# Reading a nanobody interface with a Nocardia protein

The target is the alanine, arginine and proline rich protein from Nocardia.

Target sequence: MSLAVRGACARNAPRSSPTAQGFAEKAVRLVLEVADRRRPVDQLRAVAEPMVLAAIRTMLTQNLVPGSGLGSATLTRVRVTPDDAGAAEVFACYQRGPRTLALAGRVEFAKDRWRLVALRLF

Starting nanobody, numbered sequentially along the chain: QLQLVESGGGLVQAGGSLRLSCTASGSTGIMGWFRQGPGKEREFVASISWSGSSTYYADSVKGRFTISRDNAKNTLYLQMNSLKSEDTAVYYCAAAERRPYWVGTAHWGKGTRVTVSS

Predicted starting complex, target first:
């Protein structure tokens, strides 16, 4: 089996690209930790487009994070659905106290890296 | 502005079925259903990707509820079977716009009431 087989694909391209899936899991986890004020918002620069980072900063400044009074977020699942070549929709569920919440986003591969380019908190 | 209008709520006996609809005024990306029961916080019920190929369910409804969408009609559906009294809630449709470079809060409908009687 060649590296391009699943191996180049093992950086990650099985049925949903593990590179997209792996990145999305890291990015969502970081977003939730920032939303909990457990990490500085500037750490999102590593994974998110500037508009996404700015929107999260605004949510924190204006106390608009859904369910923030219910405790820290516990991530329960992240799913990635390919949309275009080099792009995917992200859906995640997480728990804050008794409330099940959701996050939707979009990741795109450009300039040799994945970036979070859109985000909605439900 | 994207608008979402739910319909199909009503009174139903435990064990019964109900189908909710939500019509959007324009193109949407991911869509979902949320609910708020009496005295409870609003909680996630189900979501579906734009293509319809990925669906997600809260554990409390898995196996009983089915989410689907018809993009030609800009309409989201929730088929609810084997209803229980704990499913009593106002059900809200929610959507993200289908654009790659935007952030903000989700769009919400006004809700439709479902009451499950014993």
């Amino acid at each position: 089996m060649s590296l391009a087989v699943r191996g180049a694909c093992a950086r990650n391209a099985p049925r949903s690209s593990p590179t997209a899936q792996g990145f999305a899991e890291k990015a969502v986890r970081l977003v939730l930790e920032v939303a909990d004020r457990r990490r500085p918002v500037d750490q999102l620069r590593a994974v998110a487009e500037p508009m996404v980072l700015a929107a999260i900063r605004t949510m924190l400044t204006q106390n608009l994070v859904p369910g923030s009074g219910l405790g820290s977020a516990t991530l329960t699942r992240v799913r990635v659905t390919p949309d275009d070549a080099g792009a995917a929709e992200v859906f995640a569920c997480y728990q804050r106290g008794p409330r099940t919440l959701a996050l939707a986003g979009r990741v795109e591969f450009a300039k040799d890296r994945w970036r979070l380019v859109a985000l909605r908190l439900f | 502005q994207l608008q979402l209008v739910e319909s199909g709520g009503g009174l139903v006996q435990a064990g019964g079925s109900l189908r909710l609809s939500c019509t959007a005024s324009g193109s949407t990306g991911i869509m979902g259903w949320f609910r708020q029961g009496p005295g409870k916080e609003r909680e996630f019920v189900a979501s579906i990707s734009w293509s319809g190929s990925s669906t997600y369910y809260a554990d409390s409804v898995k196996g009983r509820f089915t989410i689907s969408r018809d993009n030609a009609k800009n309409t989201l559906y929730l088929q609810m079977n084997s209803l229980k009294s704990e499913d009593t809630a106002v059900y809200y449709c929610a959507a993200a716009e289908r654009r790659p470079y935007w952030v903000g809060t989700a769009h919400w409908g006004k809700g439709t009431r479902v009451t499950v009687s014993s």

All structures and outcomes here are computed, and none has been checked by experiment.

## CDR3 and CDR2 against the target's strands

The first mutant combines W102E, G104D and T105D, and is computed to be highly unfavorable. In the starting binder, Trp102 rests against target Arg120, Gly104 makes a backbone hydrogen bond to it, and Thr105 grazes it. Acids might seem natural partners for an arginine, but the mutant has no reliable bound position. Lost aromatic packing, crowding at 104 and repulsion among the new acids could each contribute.

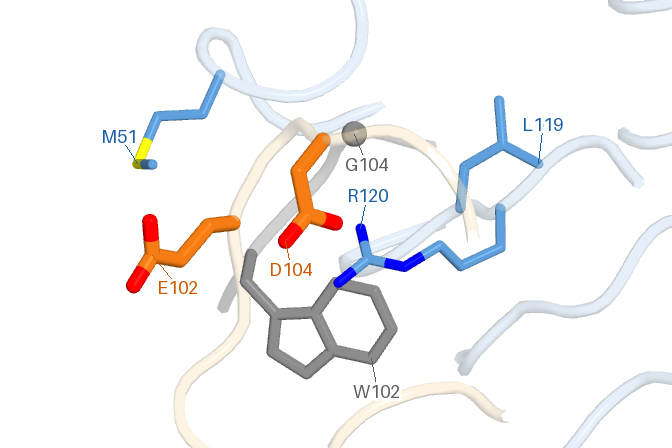
W102E and G104D laid onto the starting pose near target Met51, Leu119 and Arg120, with old side chains gray, new ones orange and target residues blue. Each close-up shows one of several predicted models, with close polar atoms joined by dashes; a bond that most other predictions lack is treated as absent in the text.

With S54Y, A96Y and Y101N, the modelled interaction gets much weaker. Binder Ser54 originally hydrogen-bonds to target Thr81, Ala96 brushes target Arg120 and Phe122, and Tyr101 leans on target Val117. The mutant cannot be placed with confidence, perhaps because it puts rings at two small positions while removing one that packs.

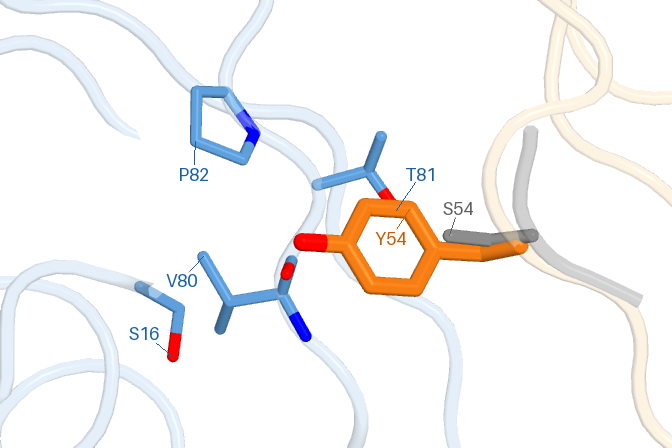
S54Y overlaid on the starting pose, with target Ser16, Val80, Thr81 and Pro82.

Together, S49D, P100L and G104S are predicted to be strongly deleterious. Binder Ser49 lies at the edge of target Glu89, where an aspartate could be repelled. Binder Pro100, near target Val117 and Ala118, and Gly104, bonded to target Arg120, both have unusual backbone preferences that may shape CDR3. No dependable pose remains to distinguish these explanations.

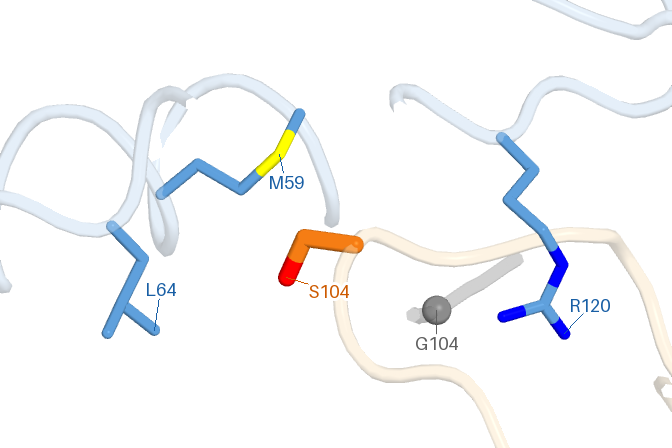
G104S with target Met59, Leu64 and Arg120.

## The patch around target Phe91, Thr81 and Asp83

The single replacement I30W is predicted to be neutral, so the starting design remains the running best. Tryptophan covers target Phe91 and Ala104 just as isoleucine does, suggesting that either hydrophobe suits this nonpolar patch. Elsewhere, binder Glu97 gains a salt bridge to target Arg120 while binder Phe44 loses its packing against target Ala102, changes that may offset each other.

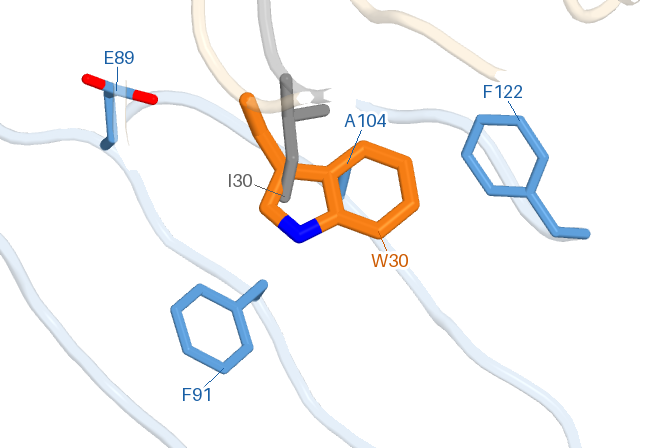
I30W among target Glu89, Phe91, Ala104 and Phe122.

A mutant carrying R98E, R99Y and P100D is computed to be very unfavorable. Beforehand, binder Arg98 forms a salt bridge with target Asp83, binder Arg99 has no steady partner, and Pro100 lightly touches a stretch including target Glu108. Afterwards the pose is uncertain. Trading two positive charges for two negative ones plausibly sits badly beside these target acids.

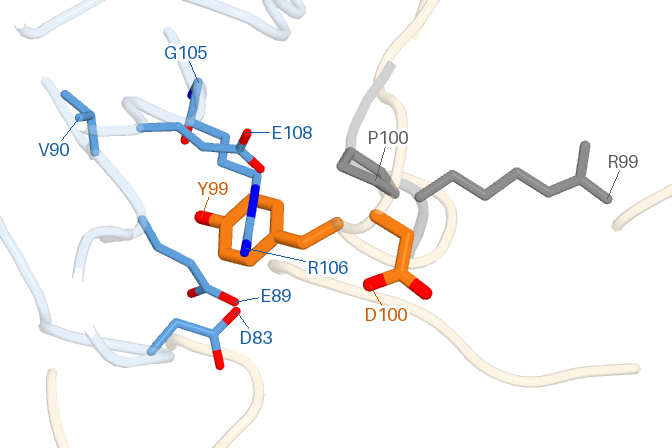
P100D and R99Y laid onto the starting pose near target Asp83, Glu89, Arg106 and Glu108.

The modelled interaction also gets weaker with S49V, S54R and R98N, though less drastically. Both binder serines sit by target Thr81, with Ser54 hydrogen-bonded to it, and Arg98 pairs with target Asp83. All three side chains lose their original polar groups and no clear pose emerges, but the cost cannot be assigned to any one.

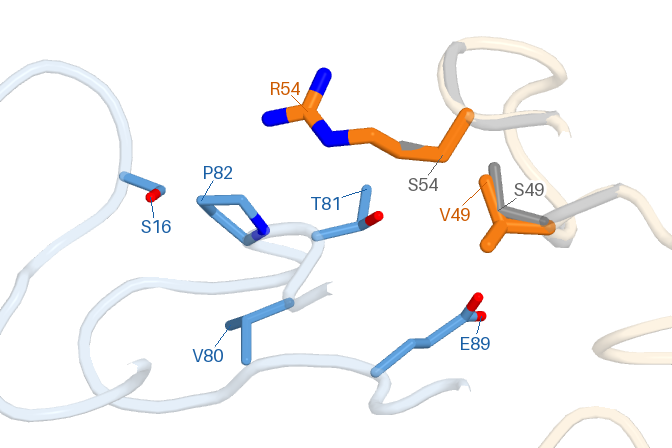
S54R and S49V superimposed on the starting pose, beside target Thr81, Pro82 and Glu89.

On its own, I30G is predicted to be severely deleterious. Glycine has no side chain to replace the isoleucine lying on target Phe91 and Ala104, and the binder no longer docks convincingly. Since tryptophan is tolerated, the likely requirement is enough nonpolar bulk to cover the patch.

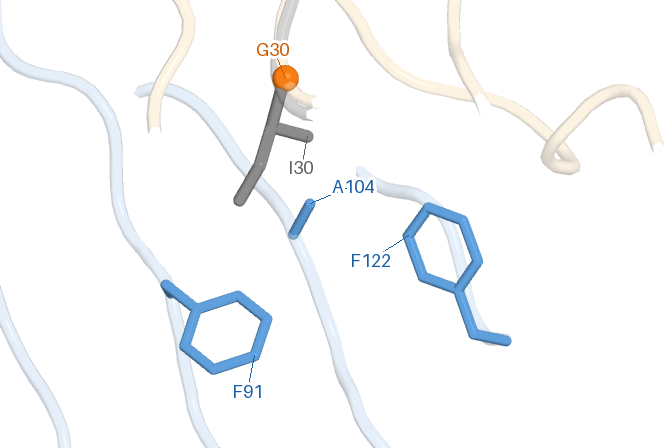
I30G laid onto the starting pose, with target Phe91, Ala104 and Phe122.

Combining S53R, S54F and R98Y makes the modelled interaction far weaker. The two binder serines next to target Thr81 become bulky, and tyrosine cannot reproduce the salt bridge to target Asp83. The new contacts are uncertain. Space near Thr81 may be limited, although binder position 54 is never changed alone.

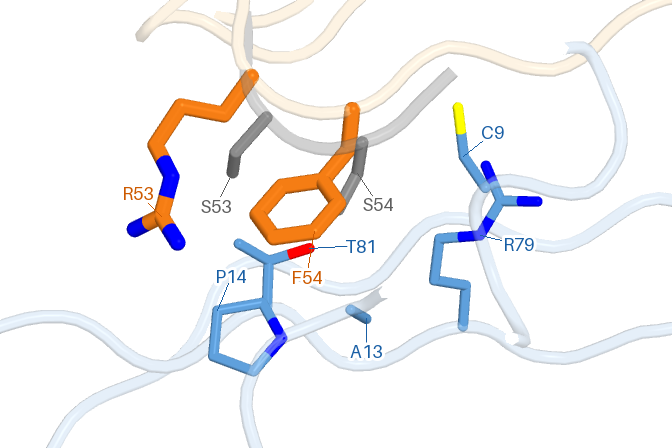
S54F and S53R near target Cys9, Ala13, Pro14, Arg79 and Thr81.

R98H alone is computed to be neutral and is not carried forward. The salt bridge to target Asp83 disappears, and histidine finds no lasting contact. That bridge therefore seems dispensable, so its loss alone probably does not explain the earlier mutants involving binder Arg98.

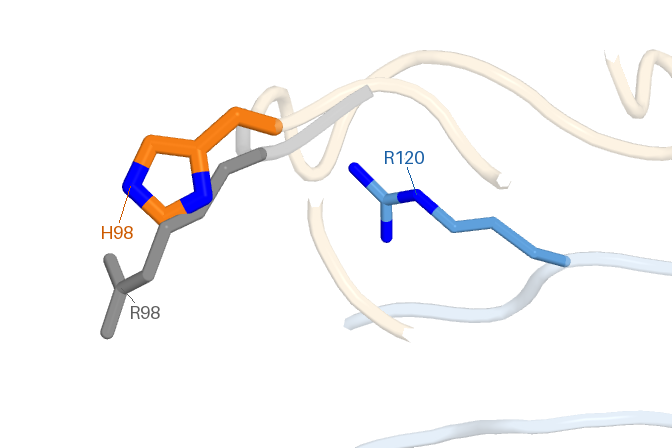
R98H and target Arg120, with the earlier binder laid onto the mutant's pose.

## Backbone contacts at target Arg120 and Glu89

The set V103P, T105I and A106P is predicted to be beneficial and becomes the running best. Binder Thr105 only skims target Arg120, whereas Ile105 makes a backbone hydrogen bond to it. Pro106 keeps alanine's contact with target Phe122, while Pro103 gives up valine's contact with target Val52. Nearby, binder Pro100 gains packing against target Ala118, and Tyr101 loses its packing against target Val117. The prolines may stiffen CDR3 in a suitable shape, but no replacement is isolated.

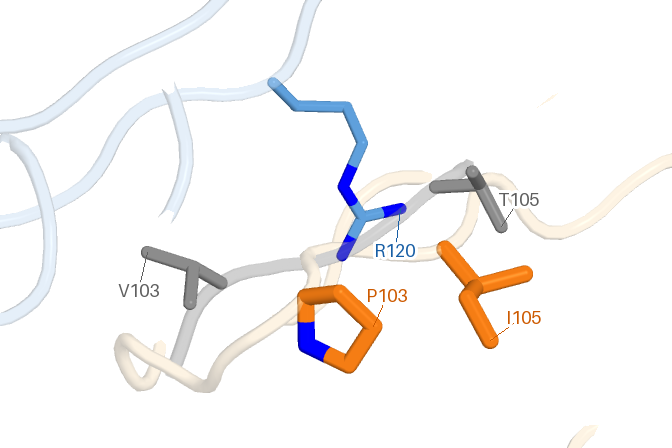
V103P and T105I beside target Arg120, with the earlier binder laid onto the mutant's pose.

Adding W50G makes the modelled interaction stronger, and it joins the three CDR3 replacements in the running best. Binder residue 50 makes a backbone hydrogen bond to target Glu89 both before and after, so the contacts do not explain the gain. Glycine might let CDR2 settle more comfortably.

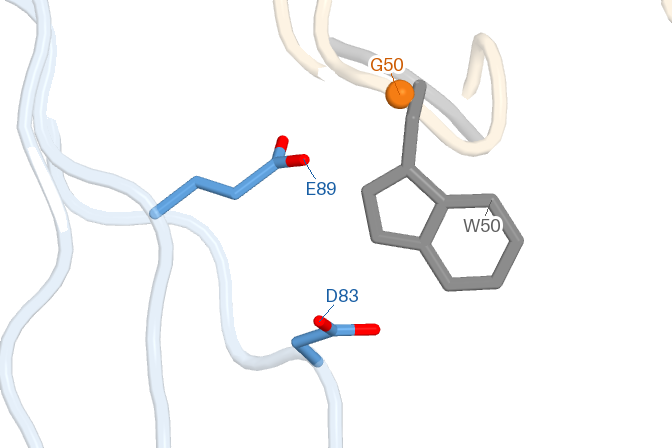
W50G with target Asp83 and Glu89.

Against this new running best, G29N is computed to be strongly unfavorable. Binder Gly29 just reaches target Glu89, and with asparagine the pose becomes unreliable. So faint a contact explains little, but the position may lack room for a side chain or need glycine's backbone angles.

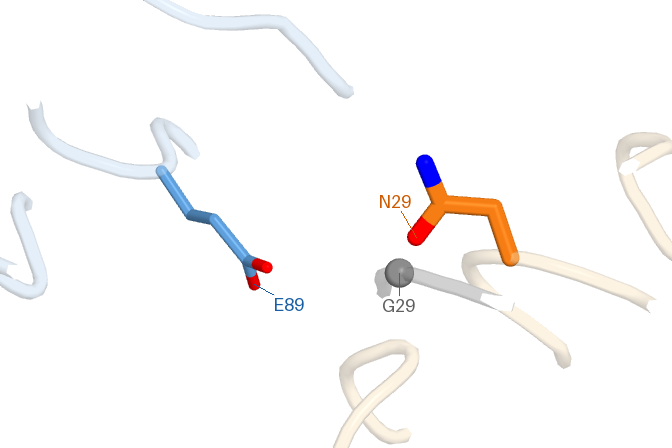
G29N next to target Glu89.

I30K leaves the modelled interaction much weaker. In the running best, binder Ile30 nestles against target Glu89, Phe91 and Ala104. Lysine could in principle pair with the glutamate, yet no convincing complex forms. Burying a charge on the nonpolar patch is probably costly, consistent with the need for hydrophobic bulk inferred from tryptophan and glycine.

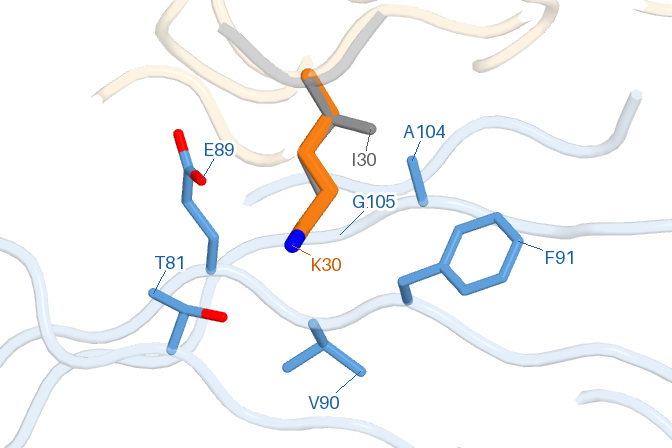
I30K laid onto the running best's pose near target Thr81, Glu89, Phe91 and Ala104.

## The target's C-terminal residues and neighboring helix

The combination Y101W, G104Q and I105W is predicted to be highly deleterious. Binder Tyr101 lightly touches target Met51 and Arg120, and Ile105 hydrogen-bonds to Arg120 through the backbone. Binder Gly104 lies between target Ala55 and Met59 on the helix and Leu119 to Leu121 on the strand. All three positions grow, possibly overfilling the site, and the binder's placement becomes uncertain.

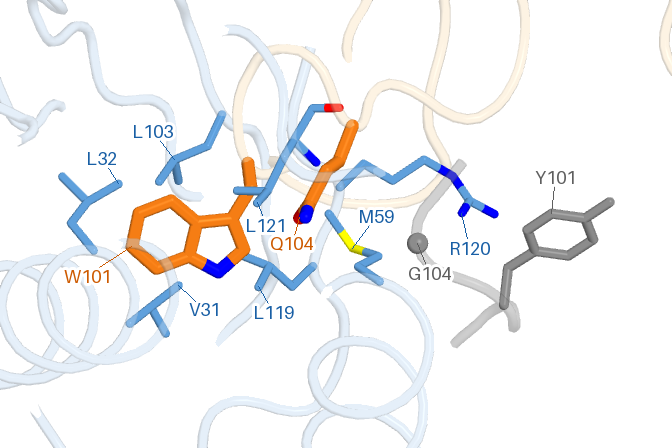
Y101W and G104Q overlaid on the running best's pose, with target Met59, Leu119, Arg120 and Leu121.

With A94L, the modelled interaction gets far weaker. Binder Ala94 contacts target Phe122, as do binder Phe34, Pro106 and Trp108. The leucine mutant has no trustworthy pose, probably because the longer side chain occupies space that the target's ring needs.

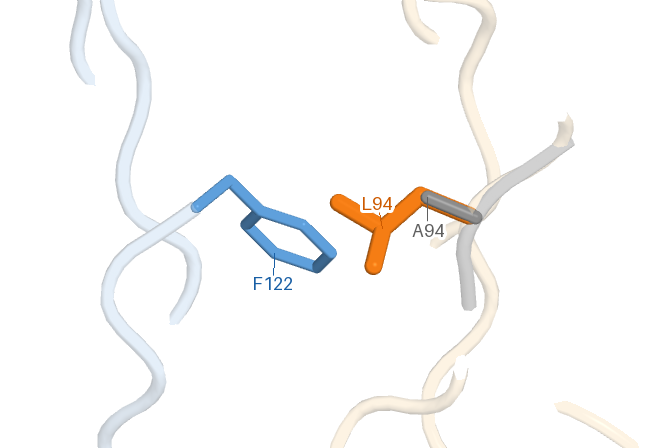
A94L laid onto the running best's pose beside target Phe122.

G104D by itself is computed to be very unfavorable. Binder Gly104 makes only glancing contacts with target Ala55, Met59 and Leu119 to Leu121, and aspartate leaves no well-defined complex. Despite target Arg120 nearby, these surroundings are mostly nonpolar and probably tight. A lack of room would also fit the mutants containing serine or glutamine here, though those carry other replacements.

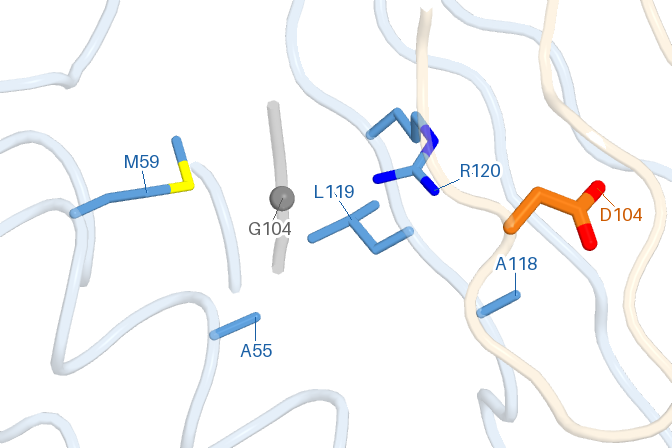
G104D superimposed on the running best's pose, with target Ala55, Met59, Ala118, Leu119 and Arg120.

## The interface as a whole

The best design overall carries W50G, V103P, T105I and A106P. Its modelled interaction is much stronger than that of the starting design, although the predicted interface is only moderately confident.

Final sequence: QLQLVESGGGLVQAGGSLRLSCTASGSTGIMGWFRQGPGKEREFVASISGSGSSTYYADSVKGRFTISRDNAKNTLYLQMNSLKSEDTAVYYCAAAERRPYWPGIPHWGKGTRVTVSS

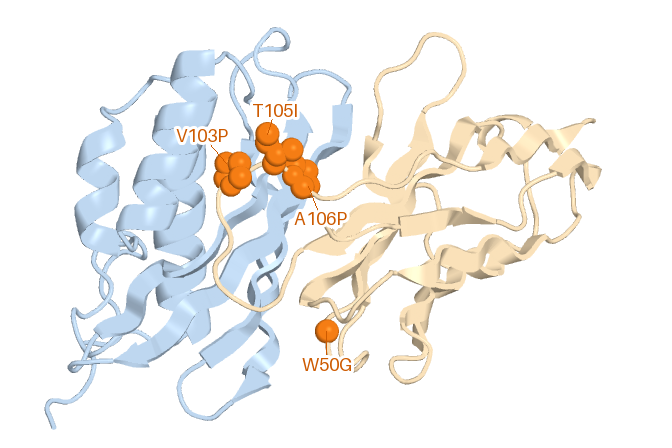
The final complex, with the target pale blue, the binder pale orange and the side chains that differ from the start as orange spheres.

The predictions favor a binder that covers target Phe91 and Ala104 with a substantial hydrophobe at position 30, either isoleucine or tryptophan. Binder Phe44 and Tyr56 add aromatic packing on target Phe91 and Cys93, and binder Glu41 pairs with target Arg99, though these positions are untested. Target Phe122 appears to want a pocket of binder Phe34, Pro106 and Trp108, with a small alanine at 94.

In the binder's loops, the predictions favor Pro103, Ile105 and Pro106 as a set, with backbone hydrogen bonds to target Arg120, and glycine at 29, 50 and 104. Position 98 accepts histidine as well as arginine. They disfavor glycine or lysine at 30 and added bulk at 29, 94 or 104. Less certainly, since the evidence comes from combined replacements, they also disfavor large side chains at 54 and clusters of acids in CDR3.